Editing a minibinder against an autotransporter protein

The target is an autotransporter protein from Oscillatoriophycideae, or possibly one domain of it: MVSNLFDLGKVPLVQGTGREAALNHFTTEHRDLLFTRINHLQTTFGSQVKIMTLDFWDSFNQLQANPARFGFSNVTEPCLVTNPVVSVCSDPDSYFFWDQLHPSTAGQRAIAAVAQSSLQSTPEPATGGAIFFVSALAFIGRMIRKNP

The starting binder is: VTLEEFVDFHIDIQARLNNGETVTKEEIKEFAGGDIELDLDSYPEEFDEEDAISGLLLPVEYEIALKLA

Folding the sequences together gives this model.
């Protein structure tokens, strides 16, 4: 399975910096290019390989639209604050972000659960398909680095 | 590092992790090269599939993304 990135414009580190829109745009471009690459690879391998994607971008947007539905009281602020004084929020399990960048364990679990429910298919064993996929991508990456 | 190179790297490490391989922080630093300074001292030497699922790799990729954007 291959995940994407959720919206970097929404992480606490970015809030108030003026970079919110640029990072939202960057992760949107990353998502679009990732899906284009996966579709191309899926076409190249045909029906012998099924490449499953986890849309963390969409899952995070759903979670932010209705935080209480997923058990969160705060989806914008970090539970751990280290500047200027170290503090921990009173209920870490209800905070999506652990710190300025990291989702909490509860936050990451929630994104993954929403993304998996969106697949609506019985997962194939990834071992056989992942082996083909990994080898092809690793080879392409080595070719690029050797032939700048 | 271009957006295309970053996406291709993201796919590569995800595919390797799904195959039961590990990814080292040295490999990530090598990908970033001299163009991007990464502070990975607080991260494990190796990442596995559970680390990717738990979101531990997301902040590492975010540091790269913050410098590319």

All structures and outcomes here are computed predictions, not measurements, and real binding may differ.

What happens when the binder has lysine in place of Glu4, which rests on target Leu33, and methionine in place of Leu68, which rests on target Phe26?

Result: Predicted binding is about the same, so the starting design remains the incumbent. Met68 still meets target Phe26. Lys4 hydrogen-bonds to the backbone of target Pro148 but brings a positive charge near target Arg37, effects that may cancel.

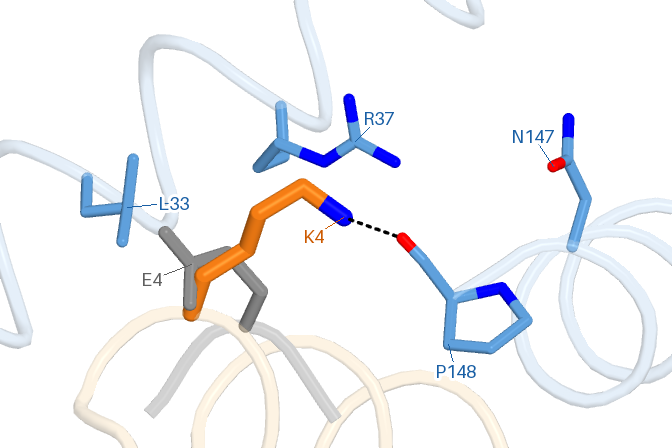
Lysine (orange, new) in place of Glu4 (gray, old), with target Leu33, Arg37 and Pro148 in blue. Only one of the repeated predictions is pictured each time, with dashes for its possible hydrogen bonds; the text goes by what most predictions agree on, which may be fewer bonds.

How does the binder fare with glutamine in place of both Asn18, which hydrogen-bonds to the backbone of target Met1, and Tyr62, which lies against target Leu8 and Leu101?

Result: This design is a better predicted binder and becomes the incumbent. Gln18 keeps the hydrogen bond and adds contact with target Met1 and Phe133. Gln62 settles among target Leu5, Phe6 and Leu8 and hydrogen-bonds to the Phe6 backbone. Pairing an amide with exposed backbone probably helps, though either edit could be responsible.

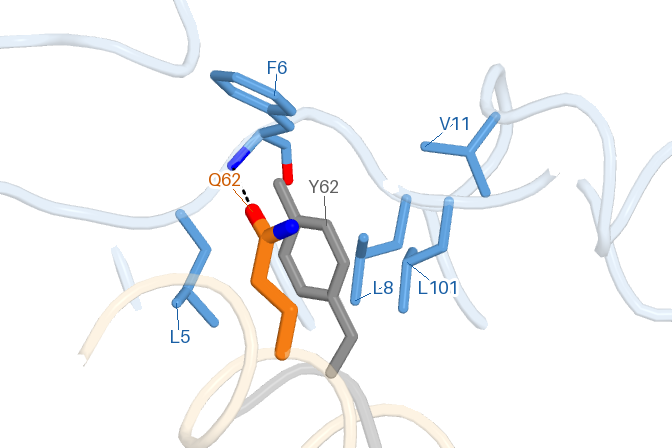
Glutamine in place of Tyr62, with target Leu5, Phe6, Leu8 and Leu101.

What about valine in place of Asp8, the salt-bridge partner of target Arg37, and isoleucine in place of Gln18, which bonds to the target's Met1 backbone?

Result: The pair makes a poorer predicted binder and is dropped. Val8 only grazes target Arg37 and Ile144, while Ile18 touches target Met1 without a hydrogen bond. Losing one or both polar links is the likely cost.

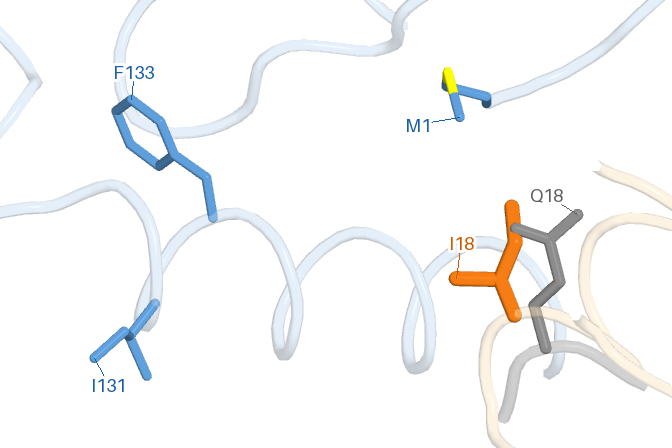
Isoleucine in place of Gln18, with target Met1, Ile131 and Phe133.

What comes of asparagine in place of Leu3, which sits against target Phe26, Glu29, His30 and Leu33, and serine in place of Asn19, which has no consistent target contact?

Result: A better predicted binder emerges, and both edits are kept. Asn3 covers much the same patch and hydrogen-bonds to target Glu29 and the Phe26 backbone. Ser19 finds no regular partner, so these new bonds are the likelier explanation.

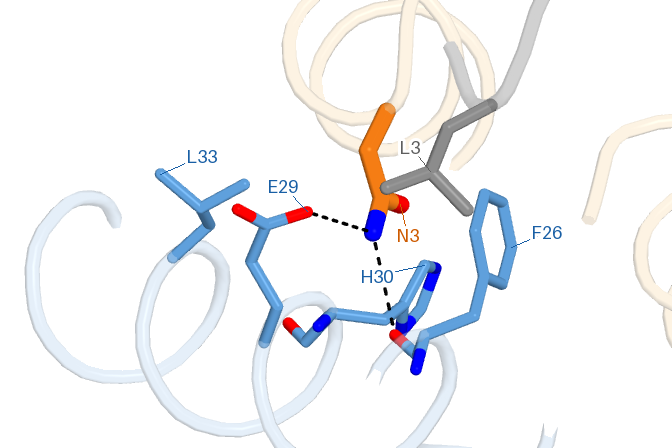
Asparagine in place of Leu3, with target Phe26, Glu29, His30 and Leu33.

What if leucine goes in place of Asn3, with its two hydrogen bonds, and glutamate in place of Asp12, which has no lasting target contact?

Result: The design is a poorer predicted binder, and the incumbent stays. The binder shifts, and Glu12 forms a salt bridge with target Arg145. Leu3 retains the packing but loses both hydrogen bonds, which may outweigh that bridge.

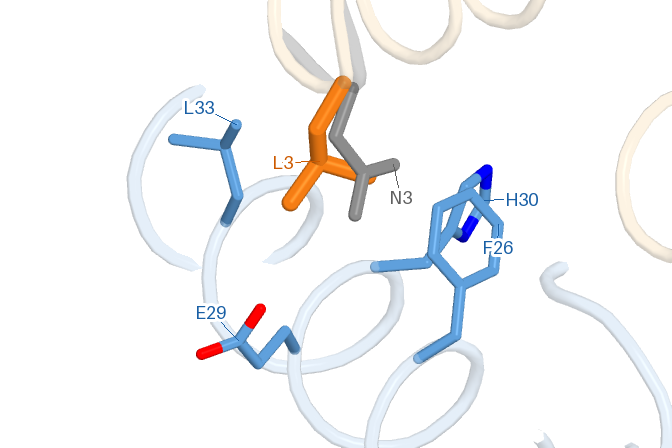
Leucine in place of Asn3, overlaid beside target Phe26, Glu29, His30 and Leu33.

How about glutamine in place of Asn3, bonded to target Phe26 and Glu29, tryptophan in place of Tyr43, currently without a firm contact, and valine in place of Ala69, against target Leu23 and Phe26?

Result: Together they give a poorer predicted binder, and none is kept. Gln3 holds the backbone bond but loses the one to target Glu29, perhaps because it is too long. Val69 adds contact with target Ala22, binder Leu68 leaves target Phe26, and Trp43 gains no partner.

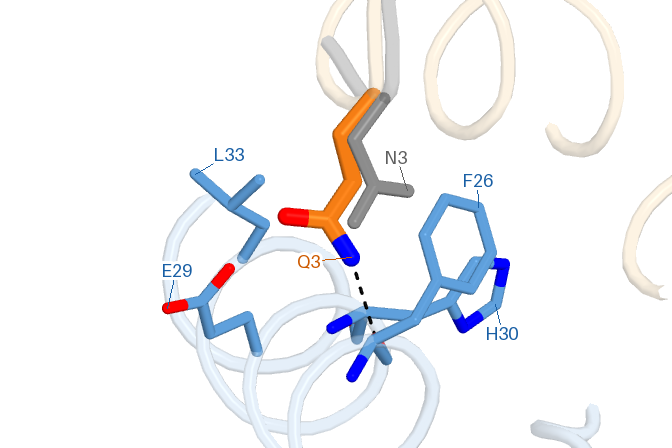
Glutamine in place of Asn3, overlaid beside target Phe26, Glu29, His30 and Leu33.

What follows from serine in place of Thr24 and threonine in place of Asp48, two loop residues without stable target contacts?

Result: Predicted binding hardly changes, and the incumbent stands. Neither new residue engages the target, which probably explains the indifference.

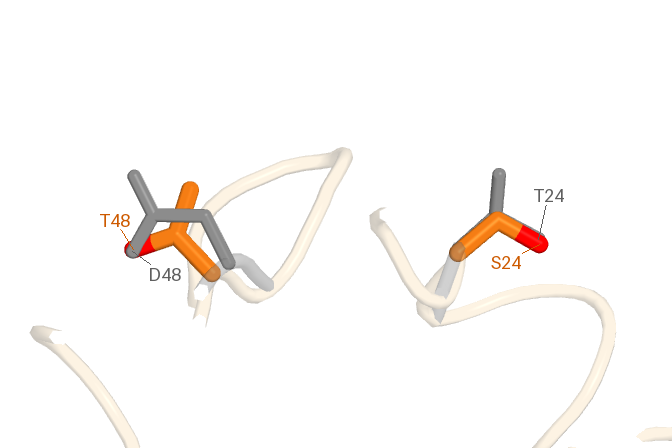
Serine in place of Thr24 and threonine in place of Asp48, with no target residue near enough to draw.

What is the effect of isoleucine in place of Asn3, bonded to target Phe26 and Glu29, along with phenylalanine in place of Tyr43 and serine in place of Asp51, neither in regular contact?

Result: This is a poorer predicted binder and is set aside. Ile3 covers the patch without hydrogen bonds, and the other new residues remain unengaged. Binder Asp12 gains a salt bridge to target Arg145, apparently too little to compensate.

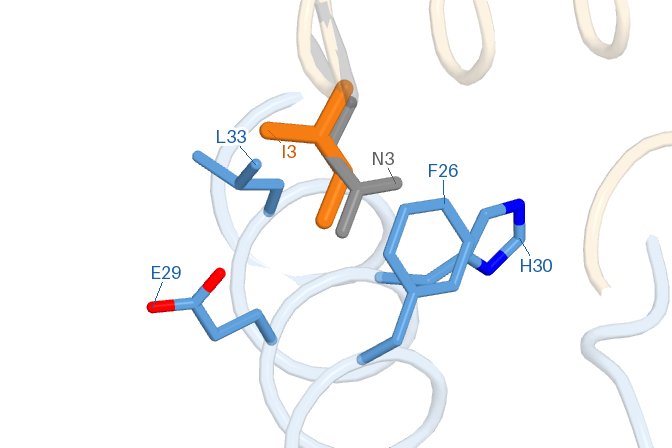
Isoleucine in place of Asn3, overlaid beside target Phe26, Glu29, His30 and Leu33.

What happens with tyrosine in place of Glu4, on target Leu33, and phenylalanine in place of Val7, among target His30, Leu33 and Leu34?

Result: The design is a much poorer predicted binder and is discarded. Tyr4 stays on target Leu33 and Phe7 reaches target Arg37, but the binder moves. Its Asn3 loses packing and its Asp8 loses the salt bridge, suggesting that the rings add too much bulk between the helices.

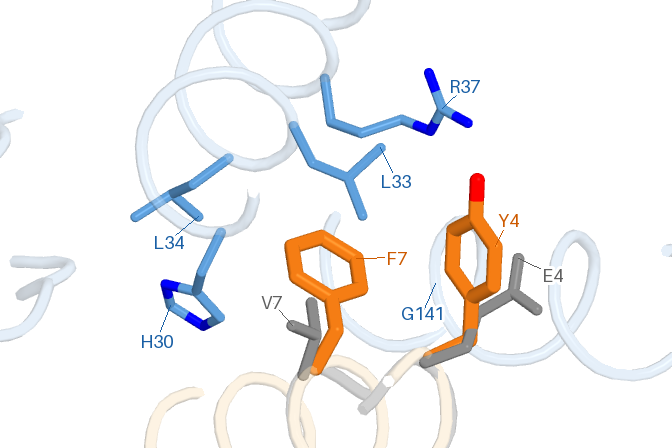
Phenylalanine in place of Val7 and tyrosine in place of Glu4, with target His30, Leu33, Leu34 and Arg37.

How does a design do with valine in place of Glu50, which lacks a consistent target partner, and alanine in place of Leu68, which leans on target Phe26?

Result: It is a far poorer predicted binder, so the incumbent holds. Ala68 still touches target Phe26, but the binder repositions and its Leu58 loses target Leu5. Alanine may cover the ring too thinly, although valine, which suits helices poorly, could also unsettle the binder.

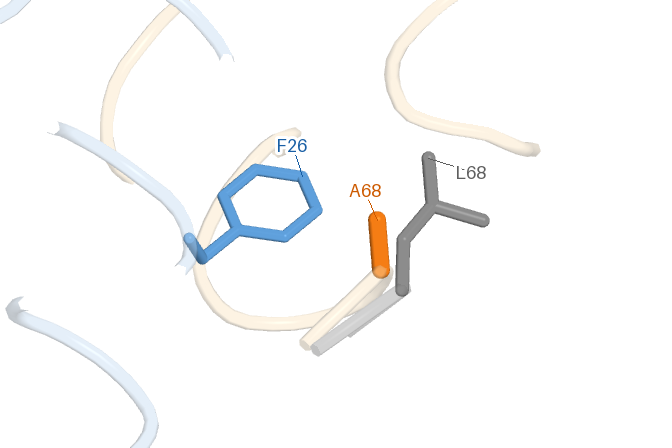
Alanine in place of Leu68, with target Phe26.

What about isoleucine in place of Gln18, bonded to the target's Met1 backbone, and glutamine in place of Asp51, which has no regular contact?

Result: A poorer predicted binder results, and neither edit survives. Ile18 trades the hydrogen bond for contact with target Val134, and Gln51 finds no partner. Both designs with Ile18 thus point to the value of an amide here.

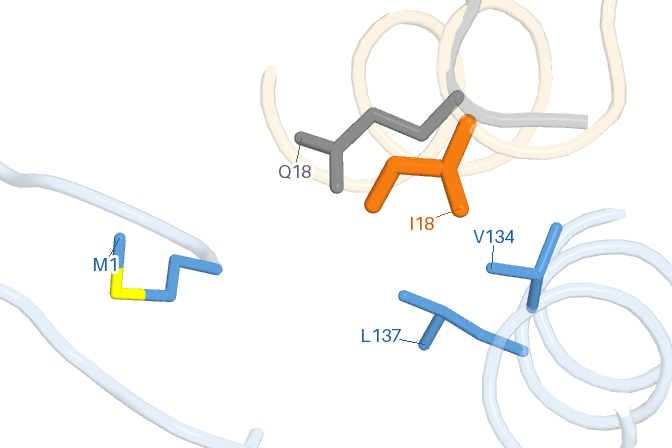
Isoleucine in place of Gln18, with target Met1, Val134 and Leu137.

What if leucine stands in place of both Asn3 and Gln62, bonded to the target backbone at Phe26 and Phe6 respectively, and isoleucine in place of Leu66, which touches target Leu8, Arg19, Leu23 and Leu101?

Result: The combination is a poorer predicted binder and is not kept. The binder shifts, with Leu62 meeting target Leu8, Val14 and Leu23, and Ile66 retaining only target Arg19 and Leu23. All three positions lose their hydrogen bonds to the target, a plausible cause.

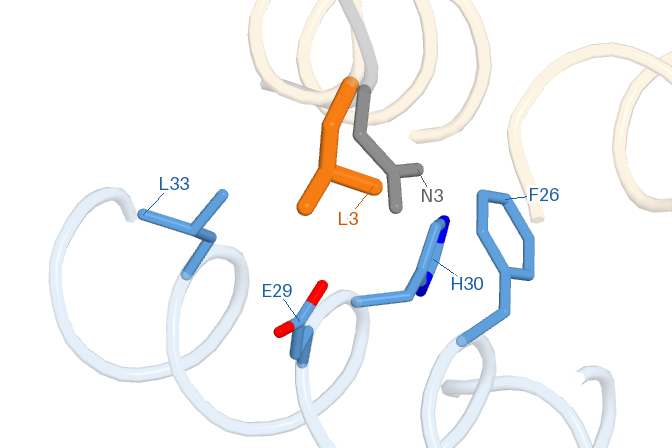
Leucine in place of Asn3, overlaid beside target Phe26, Glu29, His30 and Leu33.

What comes of glutamate in place of Asp12 and leucine in place of Ala15, neither in stable contact, plus leucine in place of Glu61, which brushes target Leu5?

Result: This is a far better predicted binder and the new incumbent. The binder resettles, with Leu15 among target Val2, Leu137, Ile140 and Gly141 and Glu12 in a salt bridge with target Arg145. Leu61 still only skims target Leu5. Filling the hydrophobic hollow with Leu15 probably matters, though no edit is isolated.

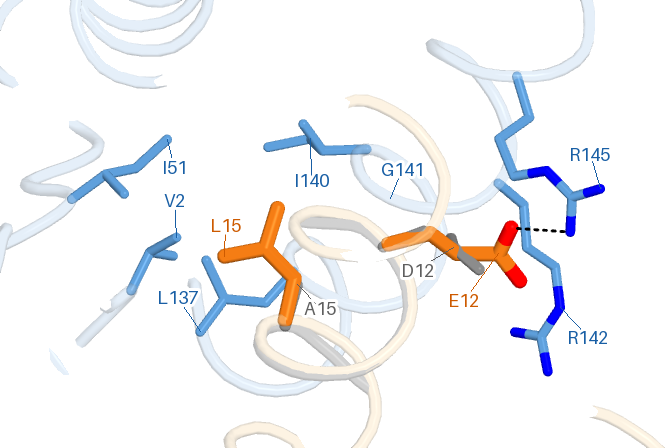
Leucine in place of Ala15 and glutamate in place of Asp12, with target Val2, Leu137, Ile140, Gly141 and Arg145.

How about valine in place of Leu15, in that hollow, and tyrosine in place of Ala69, which touches target Leu23 and Phe26 and bonds through its backbone to target Arg19?

Result: These edits make a much poorer predicted binder and are dropped. Val15 reaches only target Leu137, so it seems too short. Tyr69 meets target Ala22 and Phe26 but loses Arg19 and Leu23, and may share the blame.

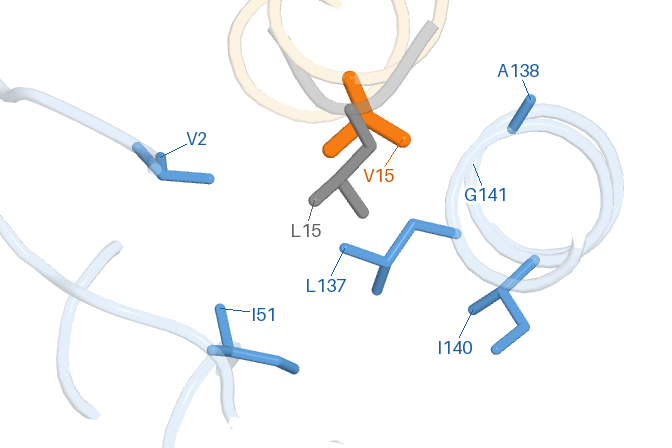
Valine in place of Leu15, with target Val2, Leu137, Ile140 and Gly141.

What follows from valine in place of Gln14, hydrogen-bonded to target Ser3, phenylalanine in place of Arg16, against target Ala138 and Arg142, and histidine in place of Glu63, which grazes target Leu101?

Result: The design is a poorer predicted binder, leaving the incumbent in place. As the binder shifts, Phe16 meets target Phe139 and His63 meets target Leu101. Val14 touches only target Val2, and the lost hydrogen bonds may outweigh any relief from separating two arginines.

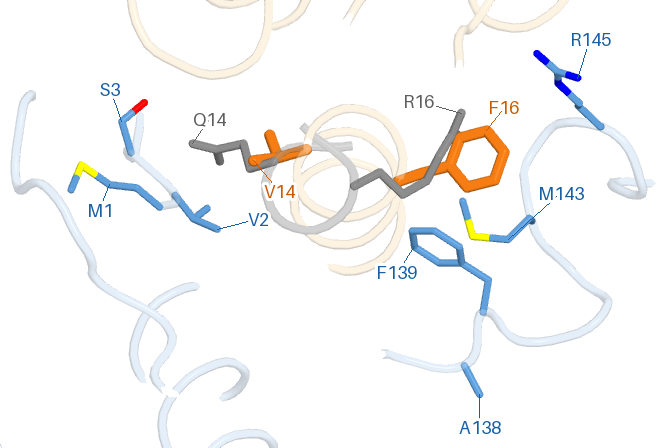
Phenylalanine in place of Arg16 and valine in place of Gln14, with target Val2, Ser3, Ala138 and Phe139.

What happens with isoleucine in place of Phe9, against target Arg145, and glutamate in place of Ser54, which just reaches target Gln108?

Result: It is a poorer predicted binder, and the incumbent stays. Both positions keep their partners, so the contacts do not explain the decline.

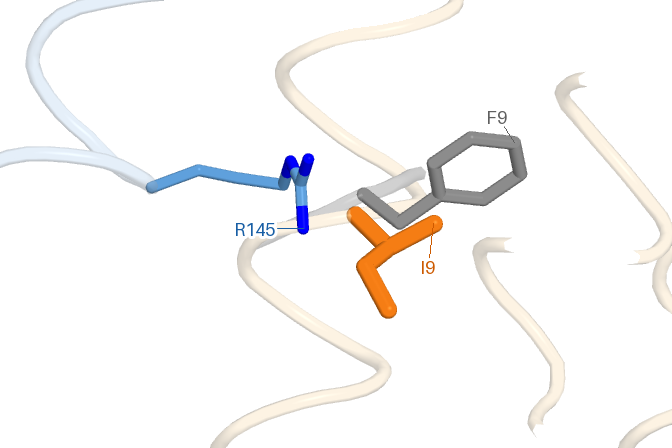
Isoleucine in place of Phe9, with target Arg145.

The best design overall, a far better predicted binder than the start, carries Asn3, Glu12, Leu15, Gln18, Ser19, Leu61 and Gln62: VTNEEFVDFHIEIQLRLQSGETVTKEEIKEFAGGDIELDLDSYPEEFDEEDAISGLLLPVLQEIALKLA

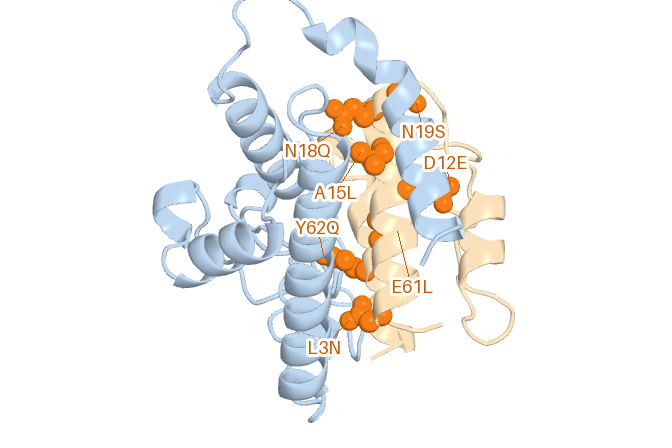
The final complex, with the target pale blue, the binder pale orange and the changed side chains as orange spheres.

What does this target want from a binder?

Because the edits came in groups, preferences at single positions are inferences. Along the binder's first helix, the predictions favor amides that hydrogen-bond to the target: Asn3 to target Phe26, Glu29 and His30, Gln14 to target Ser3, and Gln18 to target Met1. They favor acids at 8 and 12, facing target Arg37 and Arg145. Hydrophobic residues should match the space, with compact Val7 and the unedited Ile11 against target Leu34, and leucine at 15 reaching target Val2, Leu137 and Ile140.

At the binder's other end, the predictions favor Gln62 on the target's Phe6 backbone, Leu66 against target Leu8 and Leu23, and leucine or methionine at 68 with a small Ala69 against target Phe26. They disfavor swapping hydrogen-bonding amides for hydrophobic side chains, putting aromatic rings at 4 and 7 together, and shrinking 15 or 68.